User: The target is a DUF2293 domain-containing protein from an unclassified Bartonella, and I'd like to understand the surface that a small designed binder covers on it.
Target sequence: MTTKRNETHSKILTKLFPAIPFIDAEAIKEAVTAKHLRKFPPSIAIWLAAIAYIRHSYTDYDQLRDDGYDRDSALHFVRDSINETLTIWRSSRYLEDDEEQQLI
Starting binder: MKKKKLKKTKKKKLKRRFKRRKRLLKAVEIAYKNSKGSSKEYRERLIRIFKRLKKRFQKFLKAVEKLLQ

A model of the two together, with the target as the first chain:
Amino acid sequence: MTTKRNETHSKILTKLFPAIPFIDAEAIKEAVTAKHLRKFPPSIAIWLAAIAYIRHSYTDYDQLRDDGYDRDSALHFVRDSINETLTIWRSSRYLEDDEEQQLI
Amino acid sequence: MKKKKLKKTKKKKLKRRFKRRKRLLKAVEIAYKNSKGSSKEYRERLIRIFKRLKKRFQKFLKAVEKLLQ
Repeated sequence: MTTKRNETHSKILTKLFPAIPFIDAEAIKEAVTAKHLRKFPPSIAIWLAAIAYIRHSYTDYDQLRDDGYDRDSALHFVRDSINETLTIWRSSRYLEDDEEQQLI
Repeated sequence: MKKKKLKKTKKKKLKRRFKRRKRLLKAVEIAYKNSKGSSKEYRERLIRIFKRLKKRFQKFLKAVEKLLQ
């Protein structure tokens, strides 16, 4: 990850989530450097990393998967919880039903 | 040995979930405090989120307390 791309990630993150707590922002900035995200434009990479982070950190997603629900069902059940976290962060974007299949 | 390792792993997961839920509750409180210039609809949405999260946190605490008995 280049310094230029890291600066771009930081700017996108702050603009997308103006009220994100420092701890959460730092976690997403680290997560977005993953190799499998480098192929995406920075704005898409940030979105995908942020949703994955929220899903595992602030929802019951992992519990649902442990209980036997498949990925698509578990994602659907926690969509409202993800959007609650996005609301707290004052996000300009929310997760829609038709976007769930595009997540990592 | 196997039972002891599983119990330790479950306790570690619960401790992590407790910290996360507490952090989220704090984030809602801060967001509400910082939202004094925001729309009435946004502030009301934060209140509803806070009430839901507080209820879930209280249920979580009850479950953890029962486990530790």
What does that surface look like?

Advisor: It is mostly helical, with a few loop residues at its edges. Target Ile88 and Tyr58 offer greasy contact area, target Asp60 and Glu84 carry negative charge, and target Arg90 adds a positive charge at one side. The binder is two helices joined by a loop. From helix 1, Arg17 and Arg21 pair with Asp60, while Leu24 and Val28 lie against Ile88. From helix 2, Tyr42, Leu46 and Ile49 cover Thr87 and Ile88, and Arg52 pairs with Glu84. The structures are computed, and every effect on binding discussed here is a model's plausible estimate, not a laboratory measurement.

User: Start with leucine in place of Tyr42. What does the tyrosine do, and does the mutation help?

Advisor: Tyr42, early in helix 2, packs against target Thr87 and Arg90, and its side chain hydrogen-bonds to the backbone of Thr87. The mutation is predicted to weaken binding, so the parent sequence keeps tyrosine. Leu42 still rests on Arg90 but loses its hold on Thr87. The likely reason is that leucine has no polar group to replace that hydrogen bond.

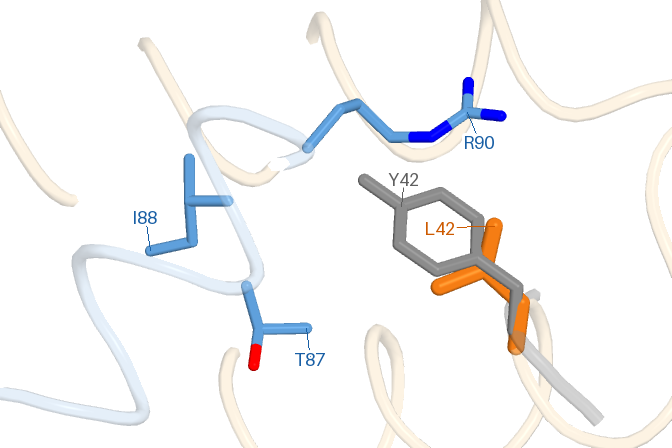
Leucine in place of Tyr42, with the old side chain in gray, the new one in orange and target residues Thr87, Ile88 and Arg90 in blue. Each close-up shows one of several predicted models, with close polar atoms joined by dashes; a bond that most other predictions lack is treated as absent in the text.

User: Next, tryptophan in place of Leu46. Is there room for it?

Advisor: Leu46 sits one turn further along helix 2, against target Ile88. Predicted affinity decreases sharply, and leucine stays. The model no longer places the binder with confidence, so there are no new contacts to read. Tryptophan is much larger, and it is probably too bulky for this spot.

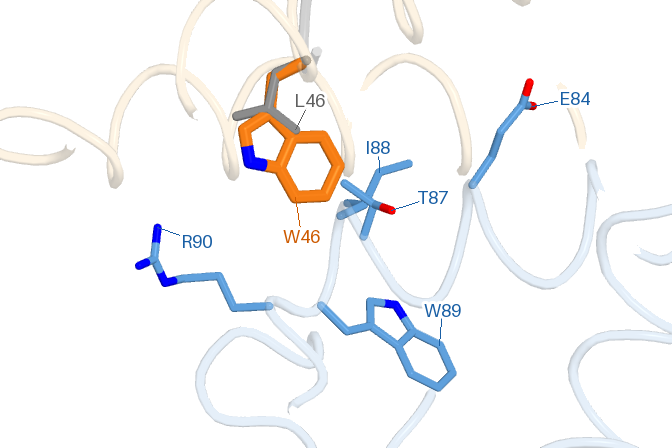
Tryptophan in place of Leu46, laid onto the parent pose, near target residues Glu84, Thr87, Ile88, Trp89 and Arg90.

User: What about histidine in place of Arg52?

Advisor: Arg52 is further down helix 2, where it forms a salt bridge with target Glu84. The mutation is predicted to weaken binding by a large margin, and the parent sequence is unchanged. Again the model settles on no reliable pose. Histidine is shorter and mostly uncharged at neutral pH, so it is probably a poor partner for Glu84.

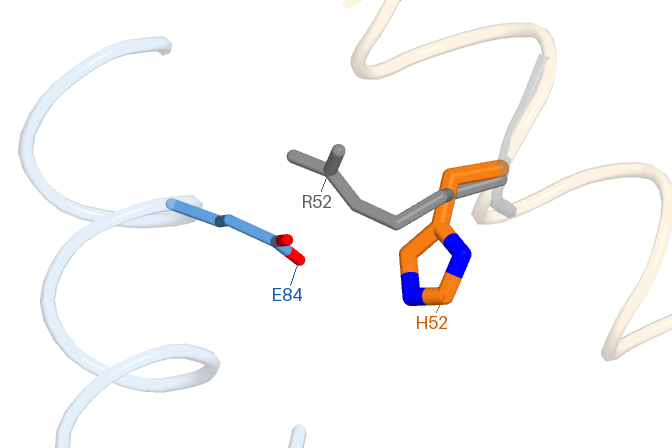
Histidine in place of Arg52, laid onto the parent pose, near target residue Glu84.

User: Now two mutations together on helix 1: phenylalanine in place of Arg20 and tryptophan in place of Leu24. What do they replace?

Advisor: Arg20 packs on target Ser57 and Tyr58 and hydrogen-bonds to the backbone of His56. Leu24 packs on Tyr58 and Ile88. With both changed, predicted affinity decreases, and neither is kept. Phe20 still covers Ser57 and Tyr58 but cannot make the hydrogen bond. Trp24 keeps Tyr58 and gains a hydrogen bond to Thr85, yet gives up Ile88. Those losses may outweigh the gain, though the pair doesn't show which mutation costs more.

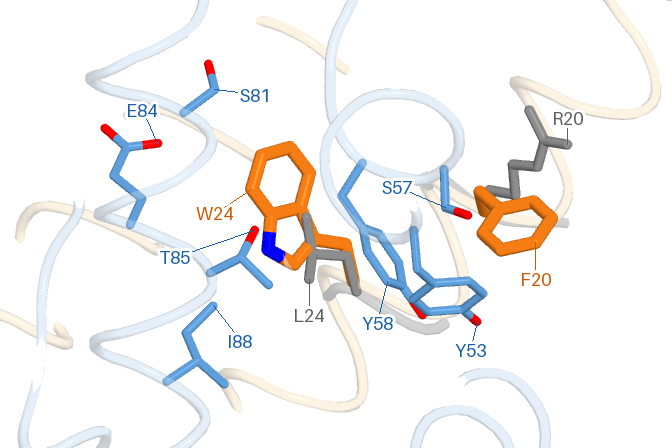
Phenylalanine in place of Arg20 and tryptophan in place of Leu24, near target residues Tyr53, Ser57, Tyr58, Ser81, Glu84, Thr85 and Ile88.

User: Back on helix 2, isoleucine goes in place of Tyr42 and lysine in place of Arg52. Lysine at least keeps the charge. How does the pair do?

Advisor: The parent residues are the ones already described: Tyr42 on Thr87 and Arg90, and Arg52 paired with Glu84. The double mutation is predicted to weaken binding severely, so both parent residues remain. Lys52 does keep the salt bridge with Glu84, but Ile42 has no lasting contact with the target, and Leu46 loses Ile88. The contacts point towards position 42, where isoleucine, like leucine, lacks tyrosine's polar group. That is an inference, since the two were not separated.

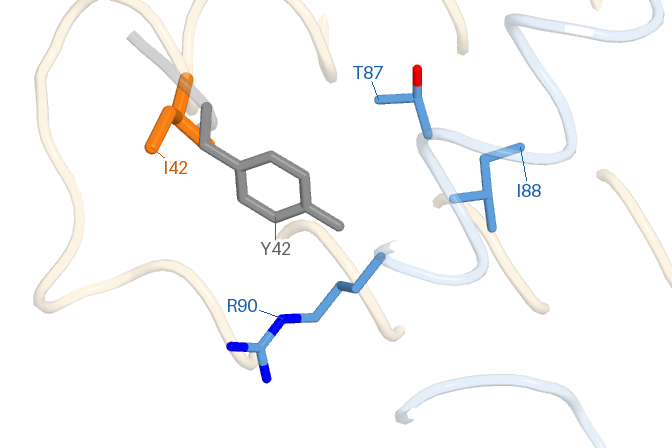
Isoleucine in place of Tyr42, near target residues Thr87, Ile88 and Arg90.

User: Then tyrosine in place of both Arg21 and Arg52. Can an aromatic ring stand in for arginine?

Advisor: Arg21, on helix 1, forms a salt bridge with target Asp60, just as Arg52 does with Glu84. Predicted affinity decreases, and both arginines stay. Tyr21 only grazes Asp60, while Tyr52 lies against Glu84 without a charge to pair with it. Arg20 shifts to form a salt bridge with Asp60, but Leu24 and Ile49 both lose Ile88. Losing two positive charges opposite acidic residues is a reasonable explanation, with the blame undivided.

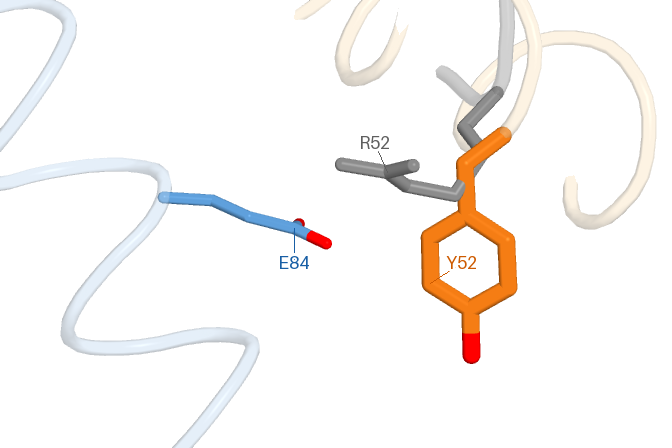
Tyrosine in place of Arg52, near target residue Glu84.

User: The next step puts lysine in place of Ala31 and aspartate in place of Tyr42. What is at stake?

Advisor: Ala31, near the end of helix 1, comes only just within reach of target Ile88, whereas Tyr42 has the packing and hydrogen bond described earlier. The pair is predicted to weaken binding greatly, and the parent sequence stands. No dependable pose comes out. Aspartate is polar but has no ring to cover Thr87 and Arg90, which may be part of the problem. Lysine's share is unknown.

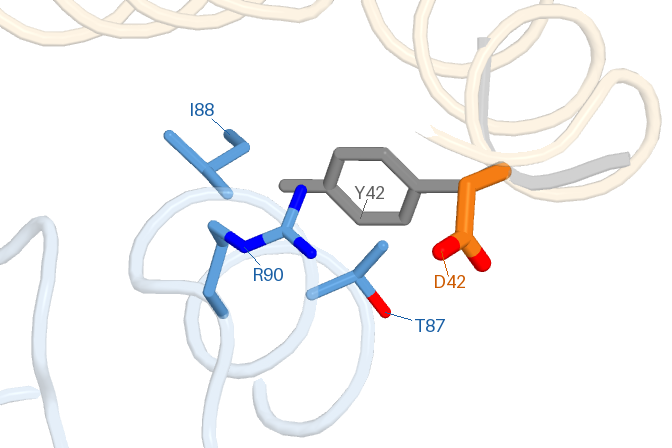
Aspartate in place of Tyr42, laid onto the parent pose, near target residues Thr87, Ile88 and Arg90.

User: Leucine in place of Ile49 looks like a mild swap, with the same atoms branched differently. Does the model treat it as mild?

Advisor: Ile49 is in the middle of helix 2 and packs on target Glu84, Thr87 and Ile88. The swap is predicted to weaken binding by a wide margin, so isoleucine stays. The model loses confidence in the pose. Since size and greasiness hardly change, side-chain shape is the likeliest cause.

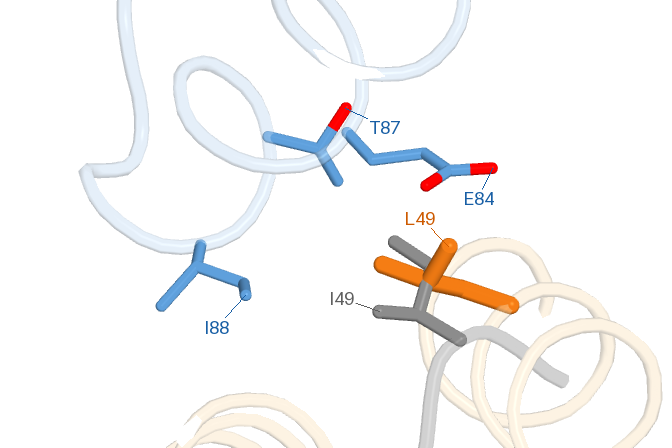
Leucine in place of Ile49, near target residues Glu84, Thr87 and Ile88.

User: And glutamate in place of Arg45, which reverses a charge?

Advisor: Arg45, on helix 2, packs on target Thr87. The mutation is predicted to strengthen binding, and Glu45 becomes part of the parent sequence. Oddly, Glu45 touches Thr87 less than arginine did, and no new contact appears. The contacts therefore don't explain the gain; they suggest only that arginine's packing there is dispensable.

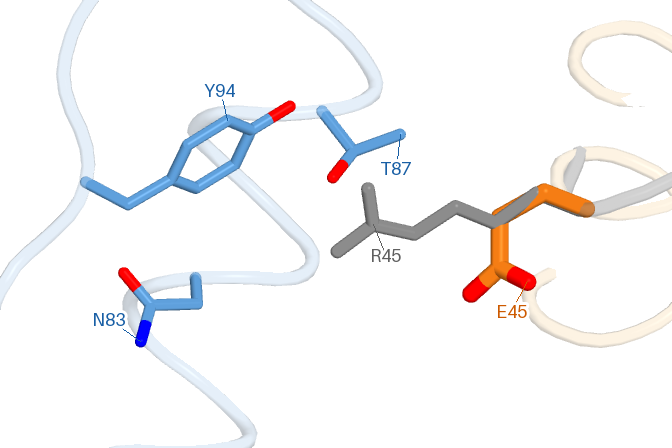
Glutamate in place of Arg45, near target residues Asn83, Thr87 and Tyr94.

User: With Glu45 in place, try the opposite reversal: lysine in place of Glu65, near the end of helix 2.

Advisor: Glu65 has no steady contact with the target. Predicted affinity stays about the same, and the parent sequence keeps glutamate. Lys65 doesn't touch the target either, which fits the flat result.

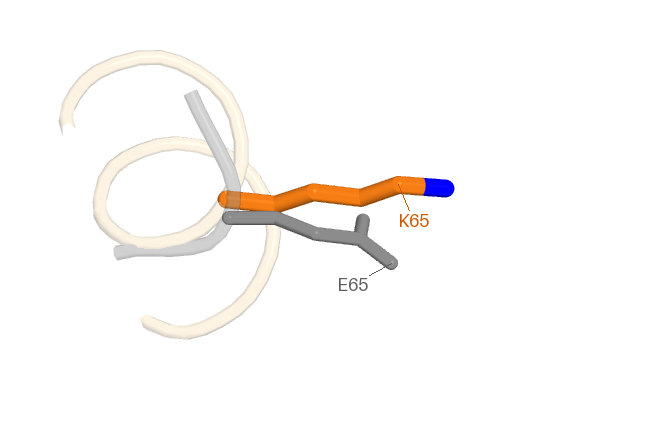
Lysine in place of Glu65, with no target residue close enough to be drawn.

User: Next come leucine in place of Ala27 and glutamate in place of Lys66. Could a larger residue at 27 fill space?

Advisor: Ala27, on helix 1, lightly touches target Pro21 and Ile88, and Lys66 touches nothing on the target. Together the mutations are predicted to weaken binding heavily, and neither is adopted. Leu27 does gain packing on Pro21 and Tyr58, while Glu66 remains out of contact. The added contacts don't account for the loss, and the pair leaves its source open.

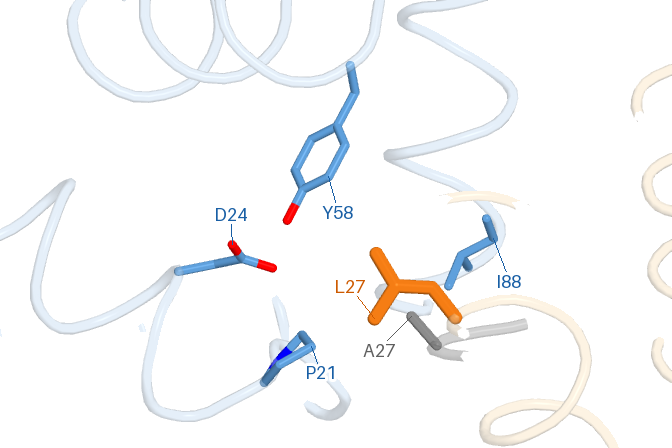
Leucine in place of Ala27, near target residues Pro21, Asp24, Tyr58 and Ile88.

User: Then test leucine in place of Ala27 by itself, leaving Lys66 alone.

Advisor: The starting point is the same small alanine beside Pro21 and Ile88. Predicted affinity again decreases sharply, so this mutation alone is enough for a large loss, and alanine stays. Leu27 packs on Pro21, but its neighbors suffer: Arg23 loses Ile23 of the target, Leu24 loses Ile88, and Tyr42 loses its hydrogen bond to the backbone of Thr87. The extra bulk probably disturbs the fit around it.

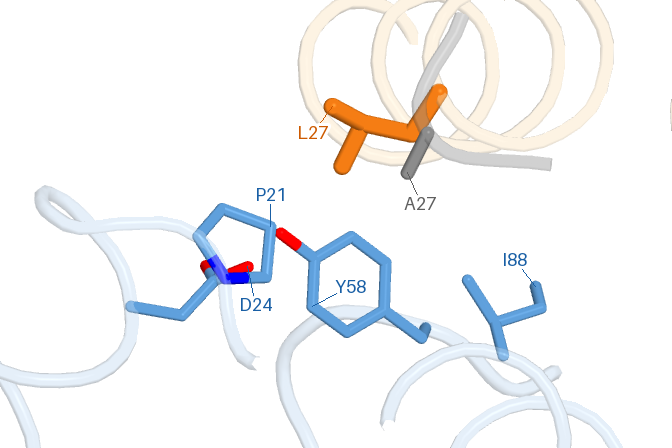
Leucine in place of Ala27 on its own, near target residues Pro21, Asp24, Tyr58 and Ile88.

User: Now asparagine in place of Val28 and glutamate in place of Ser38. What do the parent residues contribute?

Advisor: Val28, on helix 1, packs on target Ile88. Ser38, in the loop between the helices, hydrogen-bonds to target Arg90. The pair is predicted to strengthen binding, and both mutations enter the parent sequence. Asn28 still packs on Ile88, Glu38 forms a salt bridge with Arg90, and Leu46 adds contact with Thr87. A negative charge facing Arg90 is a plausible source of the gain, but this step doesn't say how much each mutation brings.

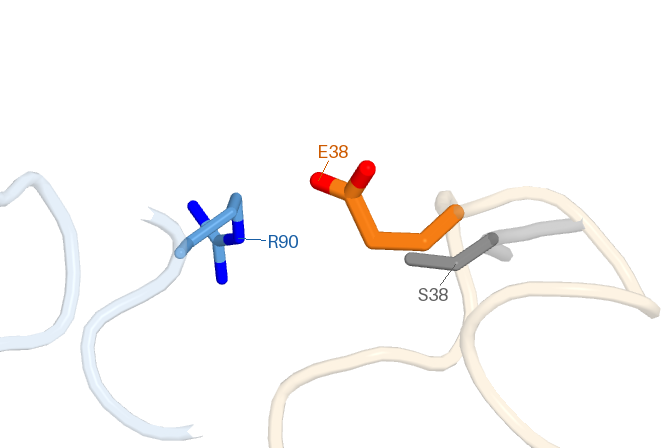
Glutamate in place of Ser38, near target residue Arg90.

User: From there, methionine goes in place of Ala31 and lysine in place of Ile49.

Advisor: Ala31 now packs on Ile88, and Ile49 still covers Glu84, Thr87 and Ile88. The double mutation is predicted to weaken binding drastically, and the parent sequence holds. The model offers no trustworthy pose. Putting a charged lysine where isoleucine meets greasy Ile88 is a likely cause, though methionine's effect can't be separated.

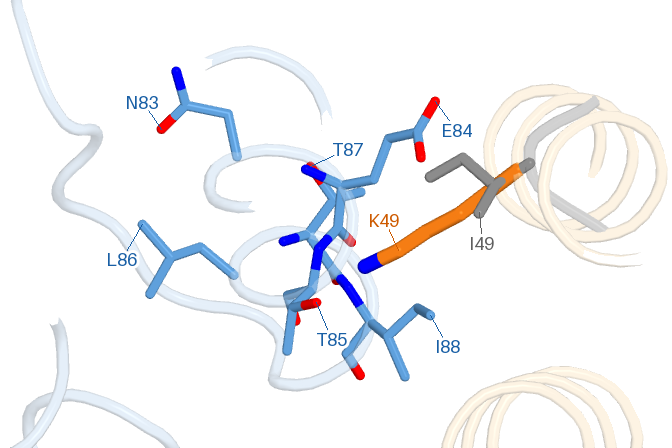
Lysine in place of Ile49, laid onto the parent pose, near target residues Asn83, Glu84, Thr85, Leu86, Thr87 and Ile88.

User: What if valine goes back in place of Asn28, with Glu38 kept?

Advisor: Asn28 packs on target Ile88. Predicted affinity decreases, so asparagine stays. This reversal shows that Asn28 has a share in the earlier gain, at least alongside Glu38. Val28 packs on Ile88 too; elsewhere Leu46 loses Thr87 and Arg23 gains Tyr58. Nothing in the direct contacts explains why asparagine does better.

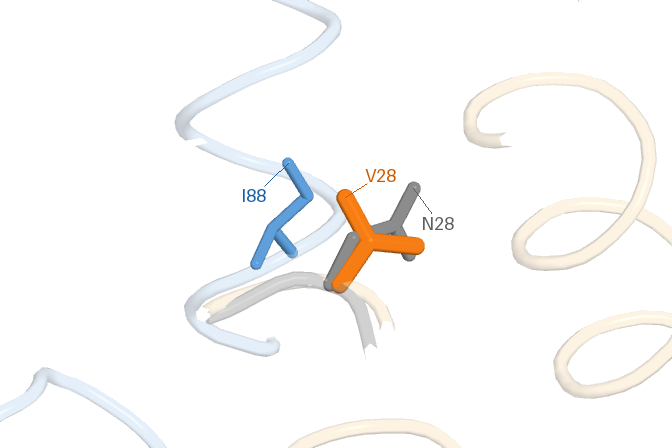
Valine in place of Asn28, near target residue Ile88.

User: And leucine in place of Arg21 together with methionine in place of Ile49?

Advisor: Arg21 holds its salt bridge with Asp60, and Ile49 its packing on Glu84, Thr87 and Ile88. The pair is predicted to weaken binding very strongly, and both parent residues remain. No convincing pose emerges. Leucine can't pair with Asp60's charge, and methionine has a different shape from isoleucine; either could contribute.

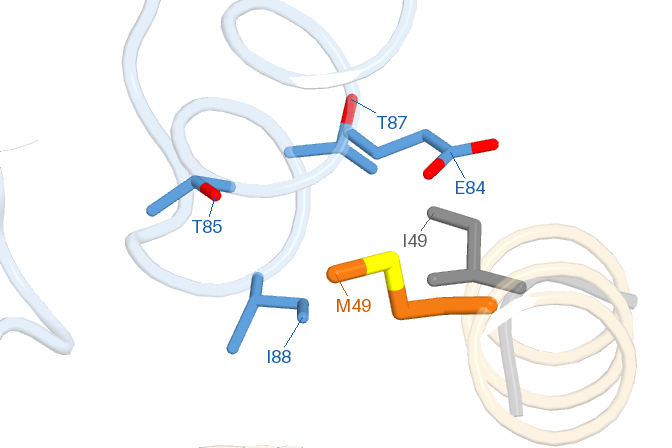
Methionine in place of Ile49, laid onto the parent pose, near target residues Glu84, Thr85, Thr87 and Ile88.

User: Where does that leave the design?

Advisor: The best design is the parent sequence with Asn28, Glu38 and Glu45, and it is predicted to bind much more strongly than the starting binder.
Final binder: MKKKKLKKTKKKKLKRRFKRRKRLLKANEIAYKNSKGESKEYREELIRIFKRLKKRFQKFLKAVEKLLQ
Its modelled interface keeps Arg21 on Asp60, Arg52 on Glu84 and the Tyr42, Leu46 and Ile49 cluster over Thr87 and Ile88. Arg56 now pairs with Glu84 instead of Asp60.

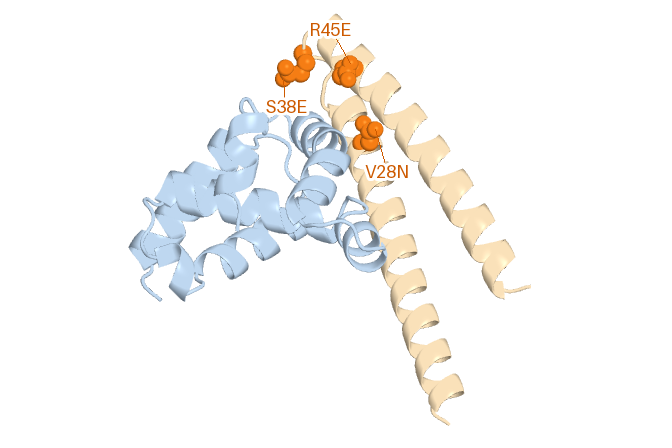
The whole final complex, with the target in pale blue, the binder in pale orange and the side chains that differ from the start as orange spheres.

User: So what does this target want from a binder?

Advisor: The predictions favor a closely fitted greasy center ringed by matched charges. Over Thr87 and Ile88, they favor isoleucine at 49, where even leucine is costly, and leucine rather than tryptophan at 46. At 42 they favor tyrosine, which combines a ring with a hydrogen bond; leucine alone falls short, and isoleucine and aspartate fail in pairs. Position 27 should stay small.

Around that center, arginine at 52 suits Glu84. Histidine alone does badly there, while lysine keeps the salt bridge but was only tried beside a harmful change at 42. Arginine at 21 suits Asp60, though its replacements were only tested in pairs, as were those of Arg20 and Leu24. Glutamate at 38 fits Arg90's charge, with its separate benefit unproven. Asparagine at 28 and glutamate at 45 are favored for reasons the contacts don't reveal. Position 65, away from the target, tolerates a change of charge. The main things to avoid are extra bulk at 27 or 46, reshaping Ile49, and leaving Glu84 without a positive partner.